User: The target is an EAL domain-containing protein from Clostridiaceae, possibly just one domain of it. Where does this 65-residue minibinder sit on it?

Target: MQFEEIERSIDISNLTCWYQPIYDLKKGMLLGYETLVRSKIKNGPNPMEIFKRAELLGRHSILDKQLIIKAQELFKCPKNCTLFINIFPSTIMNENFLSWWDEHPPIVDSIVLEISESEPVSNPDLLKFILKKLQQRGIKIALDDMGAGYSSLQRWIELEPDYIKLDKYYIAGIENYTKKQKLLKLLNKLFESSAQIIVEGVENIEGLKIAKDSGIRYAQGYLLGRPSPISNINDSNLSLL

Starting binder: MSIEELLLILEELVEEFFEVLIKFTSLDDDDDDDFEPELEKELEKLIAEITRALEEFRRFERRRR

Co-folded model of the target and the binder:
């Protein structure tokens, strides 16, 4: 693949956003959506490849900022919807990120910045400082892949997130594993005093019921809705709640 | 107690929680039913300790702001 094709594949004009619903299991209603990048190019790169190419070209922070803007411009959700947008720690720690944020005020009602774990954090104190400034501006913070290891728990203590996302591992096959059911309840107990839990990968009714019975507040997964373009977001899965 | 000492305590508690969690998830249902309730109780005790320490840590941080 030539360098010019890689560069074109991460150009914002060749990218769009799909949206996956997140539901409030306690209130039985929609919380909002997670924004997921997609290529407009036929047989184009998947989301992981898009960000890997952007990082190789030294452009992942520029792309993050472009996606923050594009995700909001494409978003046409009913009132009181929250928009989750993925972002790298290095983008937040860039010089003038707060100034950039203030020059591009949100056009949607509620934003959560979901901090990617795929990138090491070179300056945790700086990241924490800037995240607190964003939280003072009314922006909420989510951590992805919580419970994947010891380092994810340290992130929870240090960064004081508003939301914590549990990987699909914790819900997969849970109806057949009593220990996983106990694990989910214990993790909910650990985090519930300081953060709201979103479980990923809910694919069946039994898993959804167990998540609710474990006290989990929020969920997403194919049972509840697949990622889709904004034009396809007319269906509600509220009857499942 | 200083905020630095409290952070150290939190880190030690979280490390201990993770170590006990690994033991709990590694139990074979056939062999270890006698130990599972003890590990579960230990995890719940650690959760309570972590919760109290975290609340205190974040209270001190708010005063410094």
């Amino acid at each position: 693949m030539q360098f010019e094709e890689i560069e074109r594949s991460i150009d914002i004009s060749n990218l769009t956003c799909w949206y996956q619903p997140i539901y409030d299991l306690k209130k039985g209603m929609l919380l909002g959506y997670e924004t997921l990048v997609r290529s407009k190019i036929k047989n184009g790169p998947n989301p992981m490849e898009i960000f890997k190419r952007a990082e190789l070209l030294g452009r992942h922070s520029i792309l993050d900022k472009q996606l923050i803007i594009k995700a909001q411009e494409l978003f046409k959700c009913p009132k009181n919807c929250t928009l989750f947008i993925n972002i790298f720690p290095s983008t937040i720690m860039n010089e003038n990120f707060l100034s950039w944020w203030d020059e591009h005020p949100p056009i949607v009602d509620s934003i959560v910045l979901e901090i990617s774990e795929s990138e090491p954090v070179s300056n945790p104190d700086l990241l924490k400082f800037i995240l607190k400034k964003l939280q003072q501006r009314g922006i909420k913070i989510a951590l992805d892949d919580m419970g994947a290891g010891y380092s994810s728990l340290q992130r929870w203590i240090e960064l004081e997130p508003d939301y914590i996302k549990l990987d699909k591992y914790y819900i997969a096959g849970i109806e057949n594993y009593t220990k996983k059911q106990k694990l989910l309840k214990l993790l909910n107990k650990l985090f519930e005093s300081s953060a709201q839990i979103i479980v990923e990968g809910v694919e069946n009714i039994e898993g959804l019921k167990i998540a609710k019975d474990s006290g989990i507040r929020y969920a997403q997964g194919y049972l509840l809705g697949r990622p889709s373009p904004i034009s396809n977001i007319n269906d509600s899965n509220l009857s499942l709640l | 107690m200083s905020i630095e000492e409290l952070l150290l305590i939190l880190e030690e508690l979280v490390e201990e929680f993770f170590e006990v969690l690994i033991k709990f998830t590694s139990l074979d249902d056939d062999d270890d039913d006698d130990f599972e309730p003890e590990l579960e109780k230990e995890l719940e005790k650690l959760i309570a300790e972590i919760t109290r320490a975290l609340e205190e840590f974040r209270r001190f941080e708010r005063r410094r702001r």

Reply: Its two helices cover a largely helical patch, where the target's Y150, L153, W156, I157, L183, L186, L187 and L190 form a hydrophobic surface. Around it lie the charged K128, K132, E160, K179, K182 and K189. Residues numbered above 100 are always the target's, and the rest are the binder's. All structures and binding changes here come from a computational model, not from measurement.

User: What happens with L54Q and R58M in the second helix?

Reply: Computed binding goes down sharply. L54 originally rests against the target's W156 and I157, while R58 hydrogen-bonds to the W156 backbone and touches E160. The mutant cannot be placed reliably. A polar glutamine may suit that greasy spot poorly, and methionine cannot donate arginine's hydrogen bond, so either could be responsible.

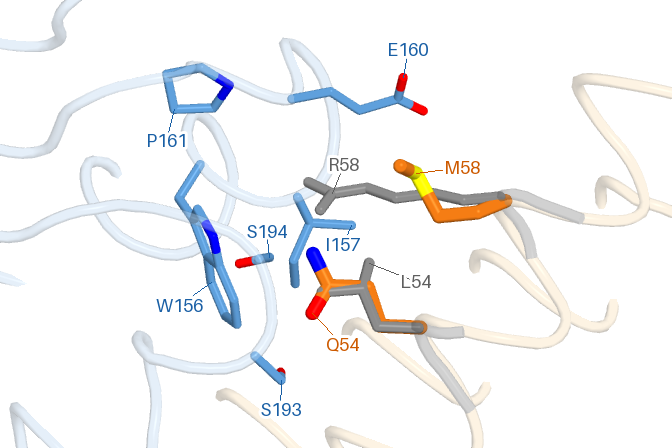
L54Q and R58M near the target's W156, I157 and E160, with old side chains gray, new ones orange and target residues blue. These views use one predicted model apiece and draw its polar contacts as dashes; the text goes by what most predictions agree on, which may be fewer bonds.

User: And D29F, in the connecting loop?

Reply: Computed binding is about level, so the starting design stays. D29 only grazes K179, whereas phenylalanine reaches Y169, Y177, K179, K180 and L183. The lost L27 backbone bond to K179 and E36 salt bridge to K182 may offset that gain.

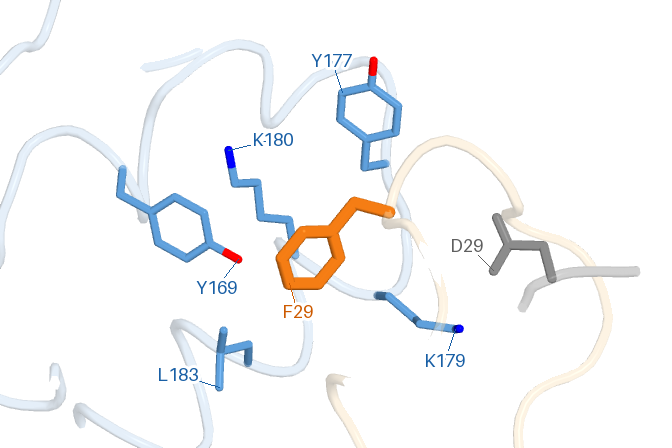
D29F by the target's Y169, Y177 and K179, with the old binder laid onto the new pose.

User: What about E55M, in the second helix?

Reply: It underperforms in silico. Neither side chain keeps steady contact with the target, and R58 even gains a hydrogen bond to the I157 backbone. The contacts don't explain the decline.

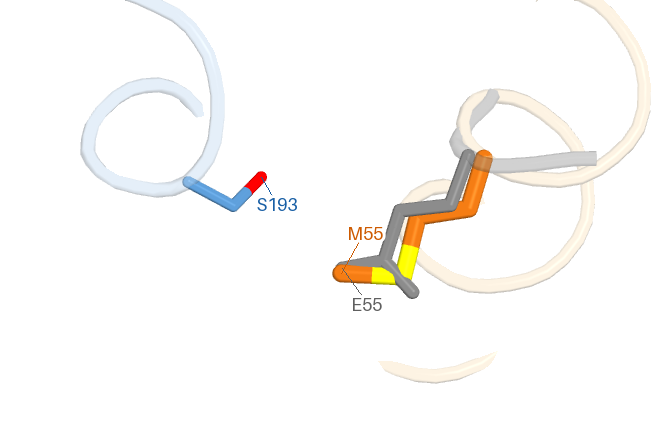
E55M and the target's S193.

User: How does L43D fare, in the same helix?

Reply: The calculation strongly disfavors it. L43 lies against the target's L186, and with aspartate no dependable binding arrangement emerges. Putting a charge against leucine probably costs hydration without offering a partner in return.

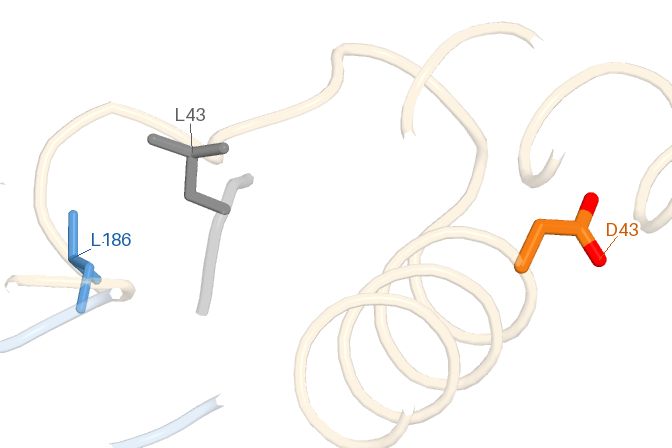
L43D by the target's L186, with the mutant laid onto the earlier design's pose.

User: What of E44K with E61M?

Reply: This mutant is a much poorer predicted binder. E44 forms a salt bridge with K189, and E61 with K128, although it also sits near the like-charged E160. The mutant's position is uncertain. Lysine facing K189 could be repulsive and methionine cannot form a salt bridge, but their effects aren't separated.

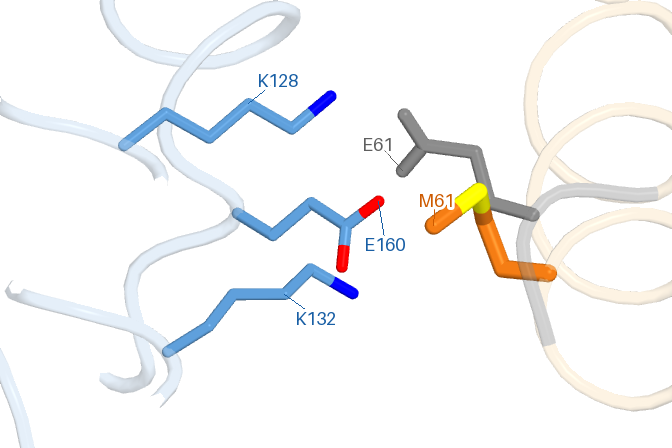
E61M near the target's K128, K132 and E160.

User: And F17Y in the first helix, with L27H in the loop?

Reply: The pair underperforms badly in silico. F17 nestles against L187 and L190, and L27 touches K179 and binds it through the backbone. The model finds no convincing placement afterward. Burying tyrosine's hydroxyl among leucines may be costly, though histidine could also contribute.

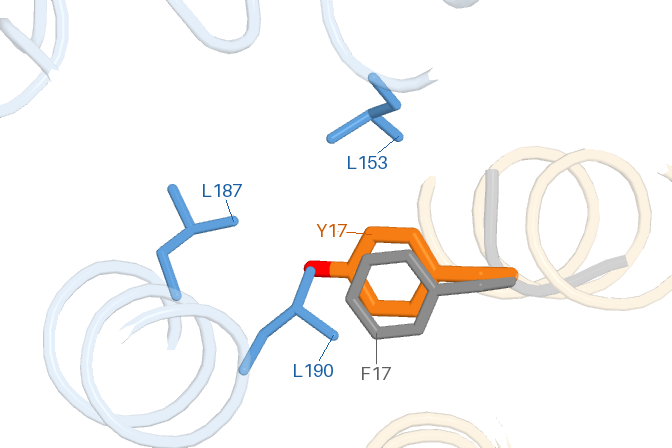
F17Y among the target's L153, L187 and L190, with the mutant laid onto the earlier design's pose.

User: What does I50L do in the second helix?

Reply: Computed binding goes down. Isoleucine touches both W156 and L190, while leucine keeps only L190. The two are equally large and similarly hydrophobic, so the branching pattern seems to matter.

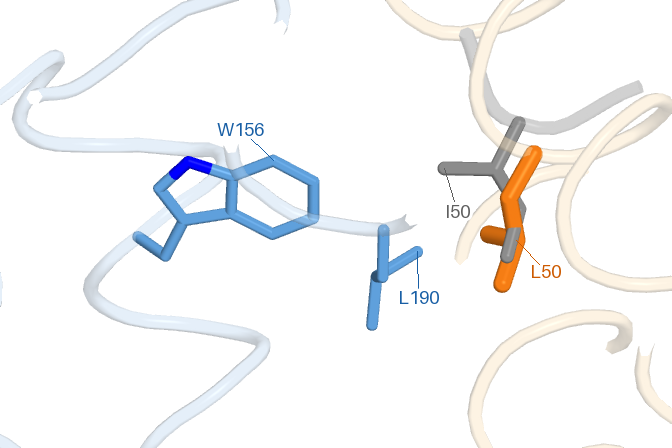
I50L beside the target's W156 and L190.

User: How about F17I with E36W?

Reply: The calculation disfavors them. Isoleucine at 17 keeps L190 but loses L187. Tryptophan at 36 exchanges the K182 salt bridge for packing against K179 and K182, and the E44 bridge to K189 also disappears. Smaller bulk at 17 and lost charge pairing are both plausible causes.

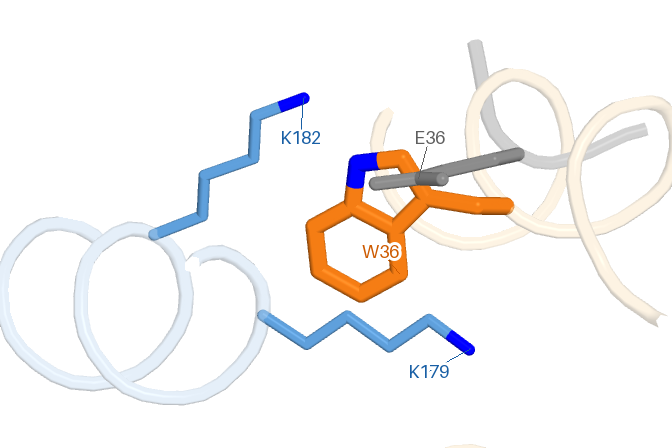
E36W beside the target's K179 and K182.

User: And L27Y with E61F?

Reply: Computed binding goes down steeply, leaving the starting design in place. The original residues engage K179 and K128, respectively, and the mutant has no trustworthy bound structure. Phenylalanine may be ill suited to the charged surroundings of 61, but the tyrosine's share is unknown.

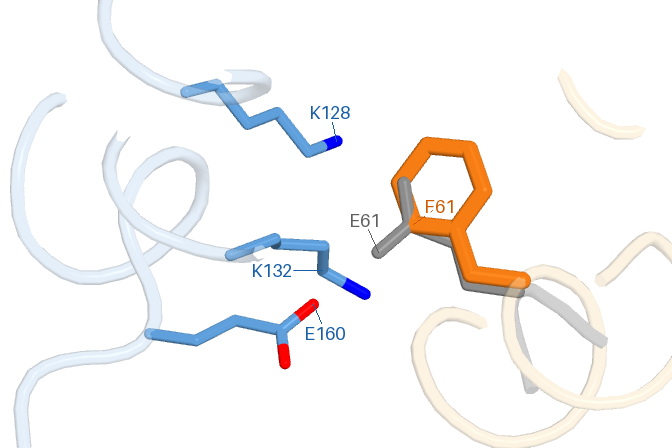
E61F near the target's K128, K132 and E160.

User: What about F17W alone?

Reply: It outperforms the starting design in silico and becomes the best design so far. Tryptophan keeps L190 and touches L153 in place of L187. Elsewhere, L21 shifts from L183 to A148, R58 hydrogen-bonds to S194, and E11 no longer sits close to the like-charged E158. The larger ring probably fills this hydrophobic space more fully.

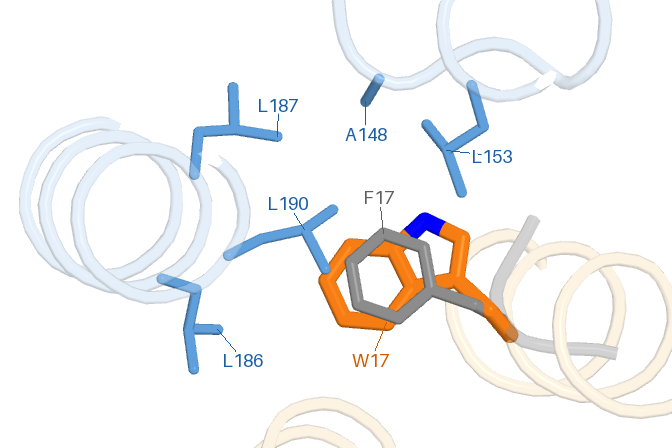
F17W among the target's L153, L187 and L190.

User: On that background, how do L7Q and E15R fare in the first helix?

Reply: The mutant is a better predicted binder, and both replacements carry forward. Position 7 has no lasting target contact either way, and arginine at 15 lies against Y150 as glutamate does. Other packing shifts, with F18 gaining L153 and L54 losing I157. Arginine may suit the aromatic ring better, but neither replacement can be credited alone.

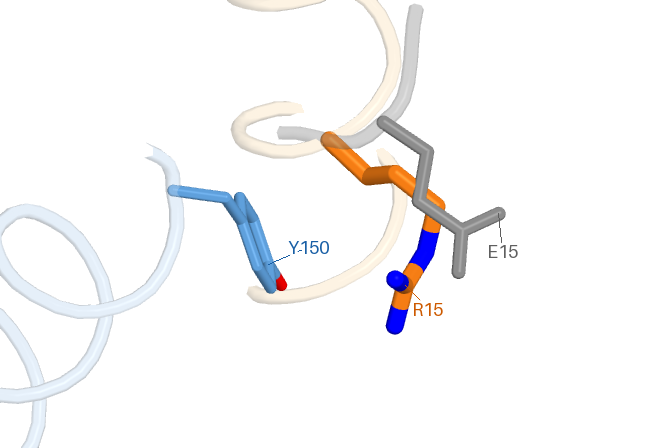
E15R beside the target's Y150.

User: What comes of E44N with E61R?

Reply: The calculation sees little difference, so neither is kept. Asparagine turns the K189 salt bridge into a hydrogen bond. Arginine reverses the situation at 61, pairing with E160 while facing the like-charged K128. With both charges nearby, either sign apparently finds a partner.

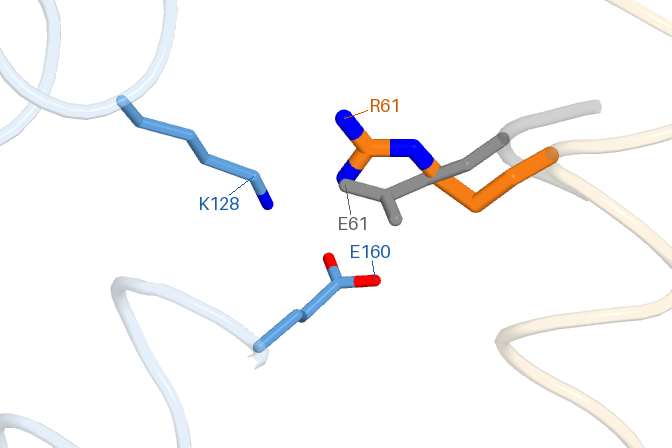
E61R near the target's K128 and E160.

User: And I47K with R58Q?

Reply: They are heavily disfavored by the calculation. In the best design so far, I47 contacts L186, K189 and L190, and R58 forms a salt bridge with E160. The mutant's placement is unreliable. Lysine would bring positive charge among leucines and beside K189, while glutamine would give up the bridge, and either might hurt.

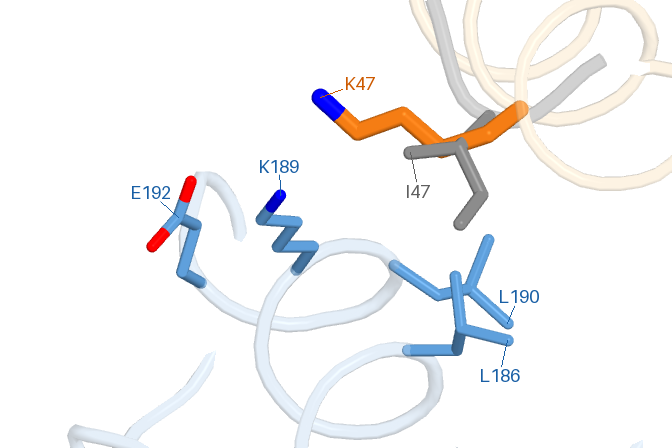
I47K near the target's L186, K189 and L190.

User: What about L27F with I47E?

Reply: This is a poorer predicted binder. Phenylalanine preserves the backbone bond to K179. Glutamate at 47 still touches K189 and L190 but loses L186, and the E44 salt bridge goes too. That suggests 47 prefers a hydrophobic side chain, though the replacement isn't isolated.

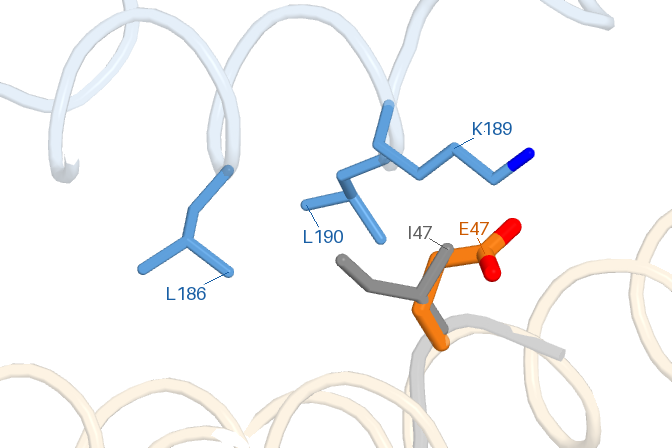
I47E near the target's L186, K189 and L190.

User: How do F18H and F24W do in the first helix?

Reply: Computed binding goes up, making this the best design so far. Histidine retains the contacts with G149, Y150 and L153 and adds a hydrogen bond to the Y150 backbone. Tryptophan keeps the backbone bond to K179 and the packing against K179, K182 and L186, and also reaches L183. Each adds an interaction, so either or both may account for the gain.

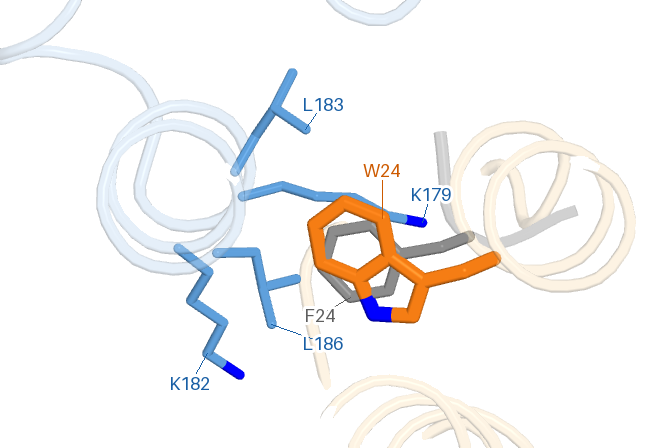
F24W among the target's K179, K182, L183 and L186.

User: And V20A with L27I?

Reply: The mutant performs comparably in silico and isn't adopted. Position 20 makes no persistent target contact with either residue. Isoleucine keeps the bond to K179, which uses the binder's backbone and so needn't depend on leucine. E36 switches its salt bridge from K182 to K179.

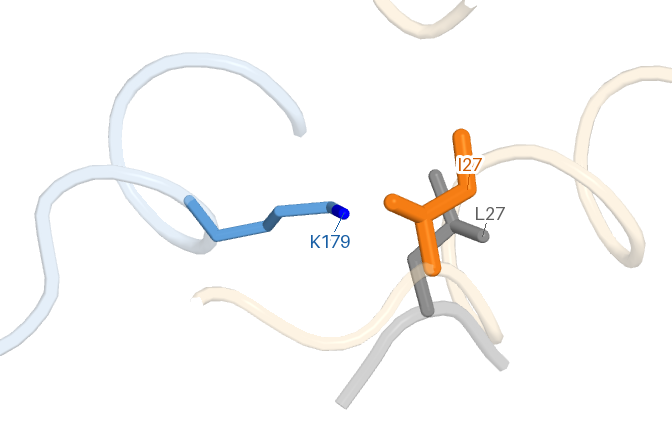
L27I beside the target's K179.

User: What does E36M do?

Reply: Computed binding hardly moves, and the glutamate stays. Methionine gives up the K182 salt bridge and leans against K179, while T25 gains a backbone bond to K179. That bridge appears dispensable.

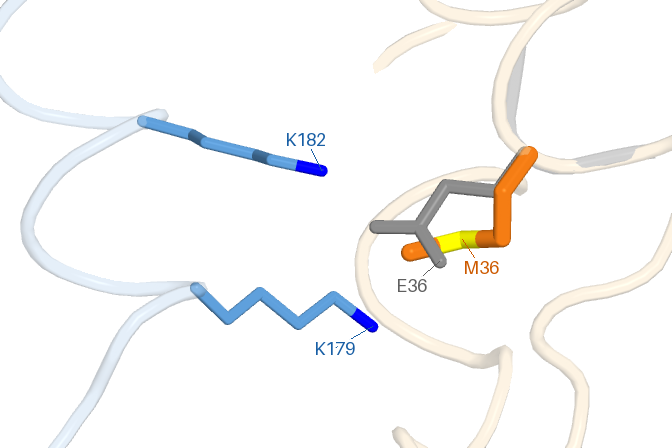
E36M near the target's K179 and K182.

User: And E11L with E36D?

Reply: The calculation has no clear preference, so these are left out. Leucine at 11 keeps I157 and adds Q154, while the shorter aspartate at 36 loses steady contact with the target. The changes may be minor or may cancel.

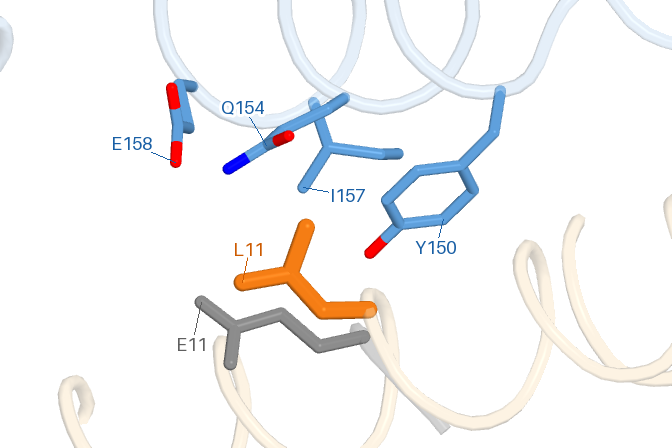
E11L near the target's Y150, Q154, I157 and E158.

User: Which design is best overall?

Reply: The one carrying L7Q, E15R, F17W, F18H and F24W. It is a far better predicted binder than the start, with a confidently modelled interface.

Final binder: MSIEELQLILEELVREWHEVLIKWTSLDDDDDDDFEPELEKELEKLIAEITRALEEFRRFERRRR

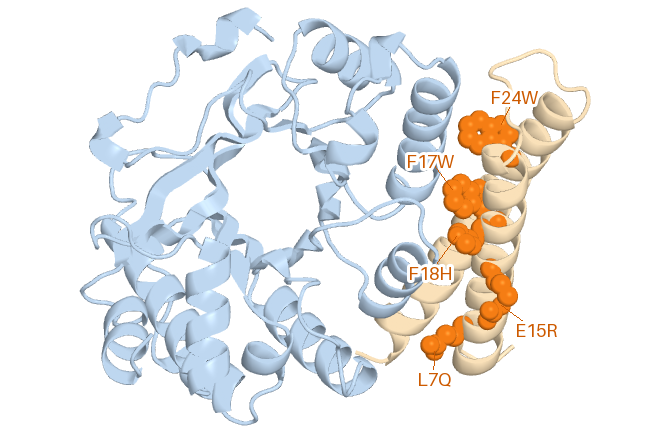
The final complex, with the target pale blue, the binder pale orange and side chains that differ from the start as orange spheres.

User: So what does this target want from a binder?

Reply: The predictions favor a hydrophobic core with polar edges. On the binder's first helix, L10, V14 and L21 cover the target's I157, L153 and L183, and tryptophan at 17 spans L153 and L190, the only gain traced to a single replacement. Histidine at 18, bonding to the Y150 backbone, is favored together with tryptophan at 24. Arginine at 15 is favored together with glutamine at 7.

On the second helix, the predictions favor keeping L43, I47, I50 and L54 against the surface formed by W156, L186 and L190, with isoleucine preferred over leucine at 50. At the edges, they support a backbone bond from 27 to K179, acidic or neutral polar residues at 44, arginine at 58 and a charge at 61, though that evidence comes from paired replacements. Position 36 is more forgiving.

The clearest thing to avoid is aspartate at 43. Paired replacements also warn against charges at 47, glutamine at 54, tyrosine or isoleucine at 17, lysine at 44 and hydrophobic residues at 61. Extra contacts in the loop don't by themselves raise predicted binding.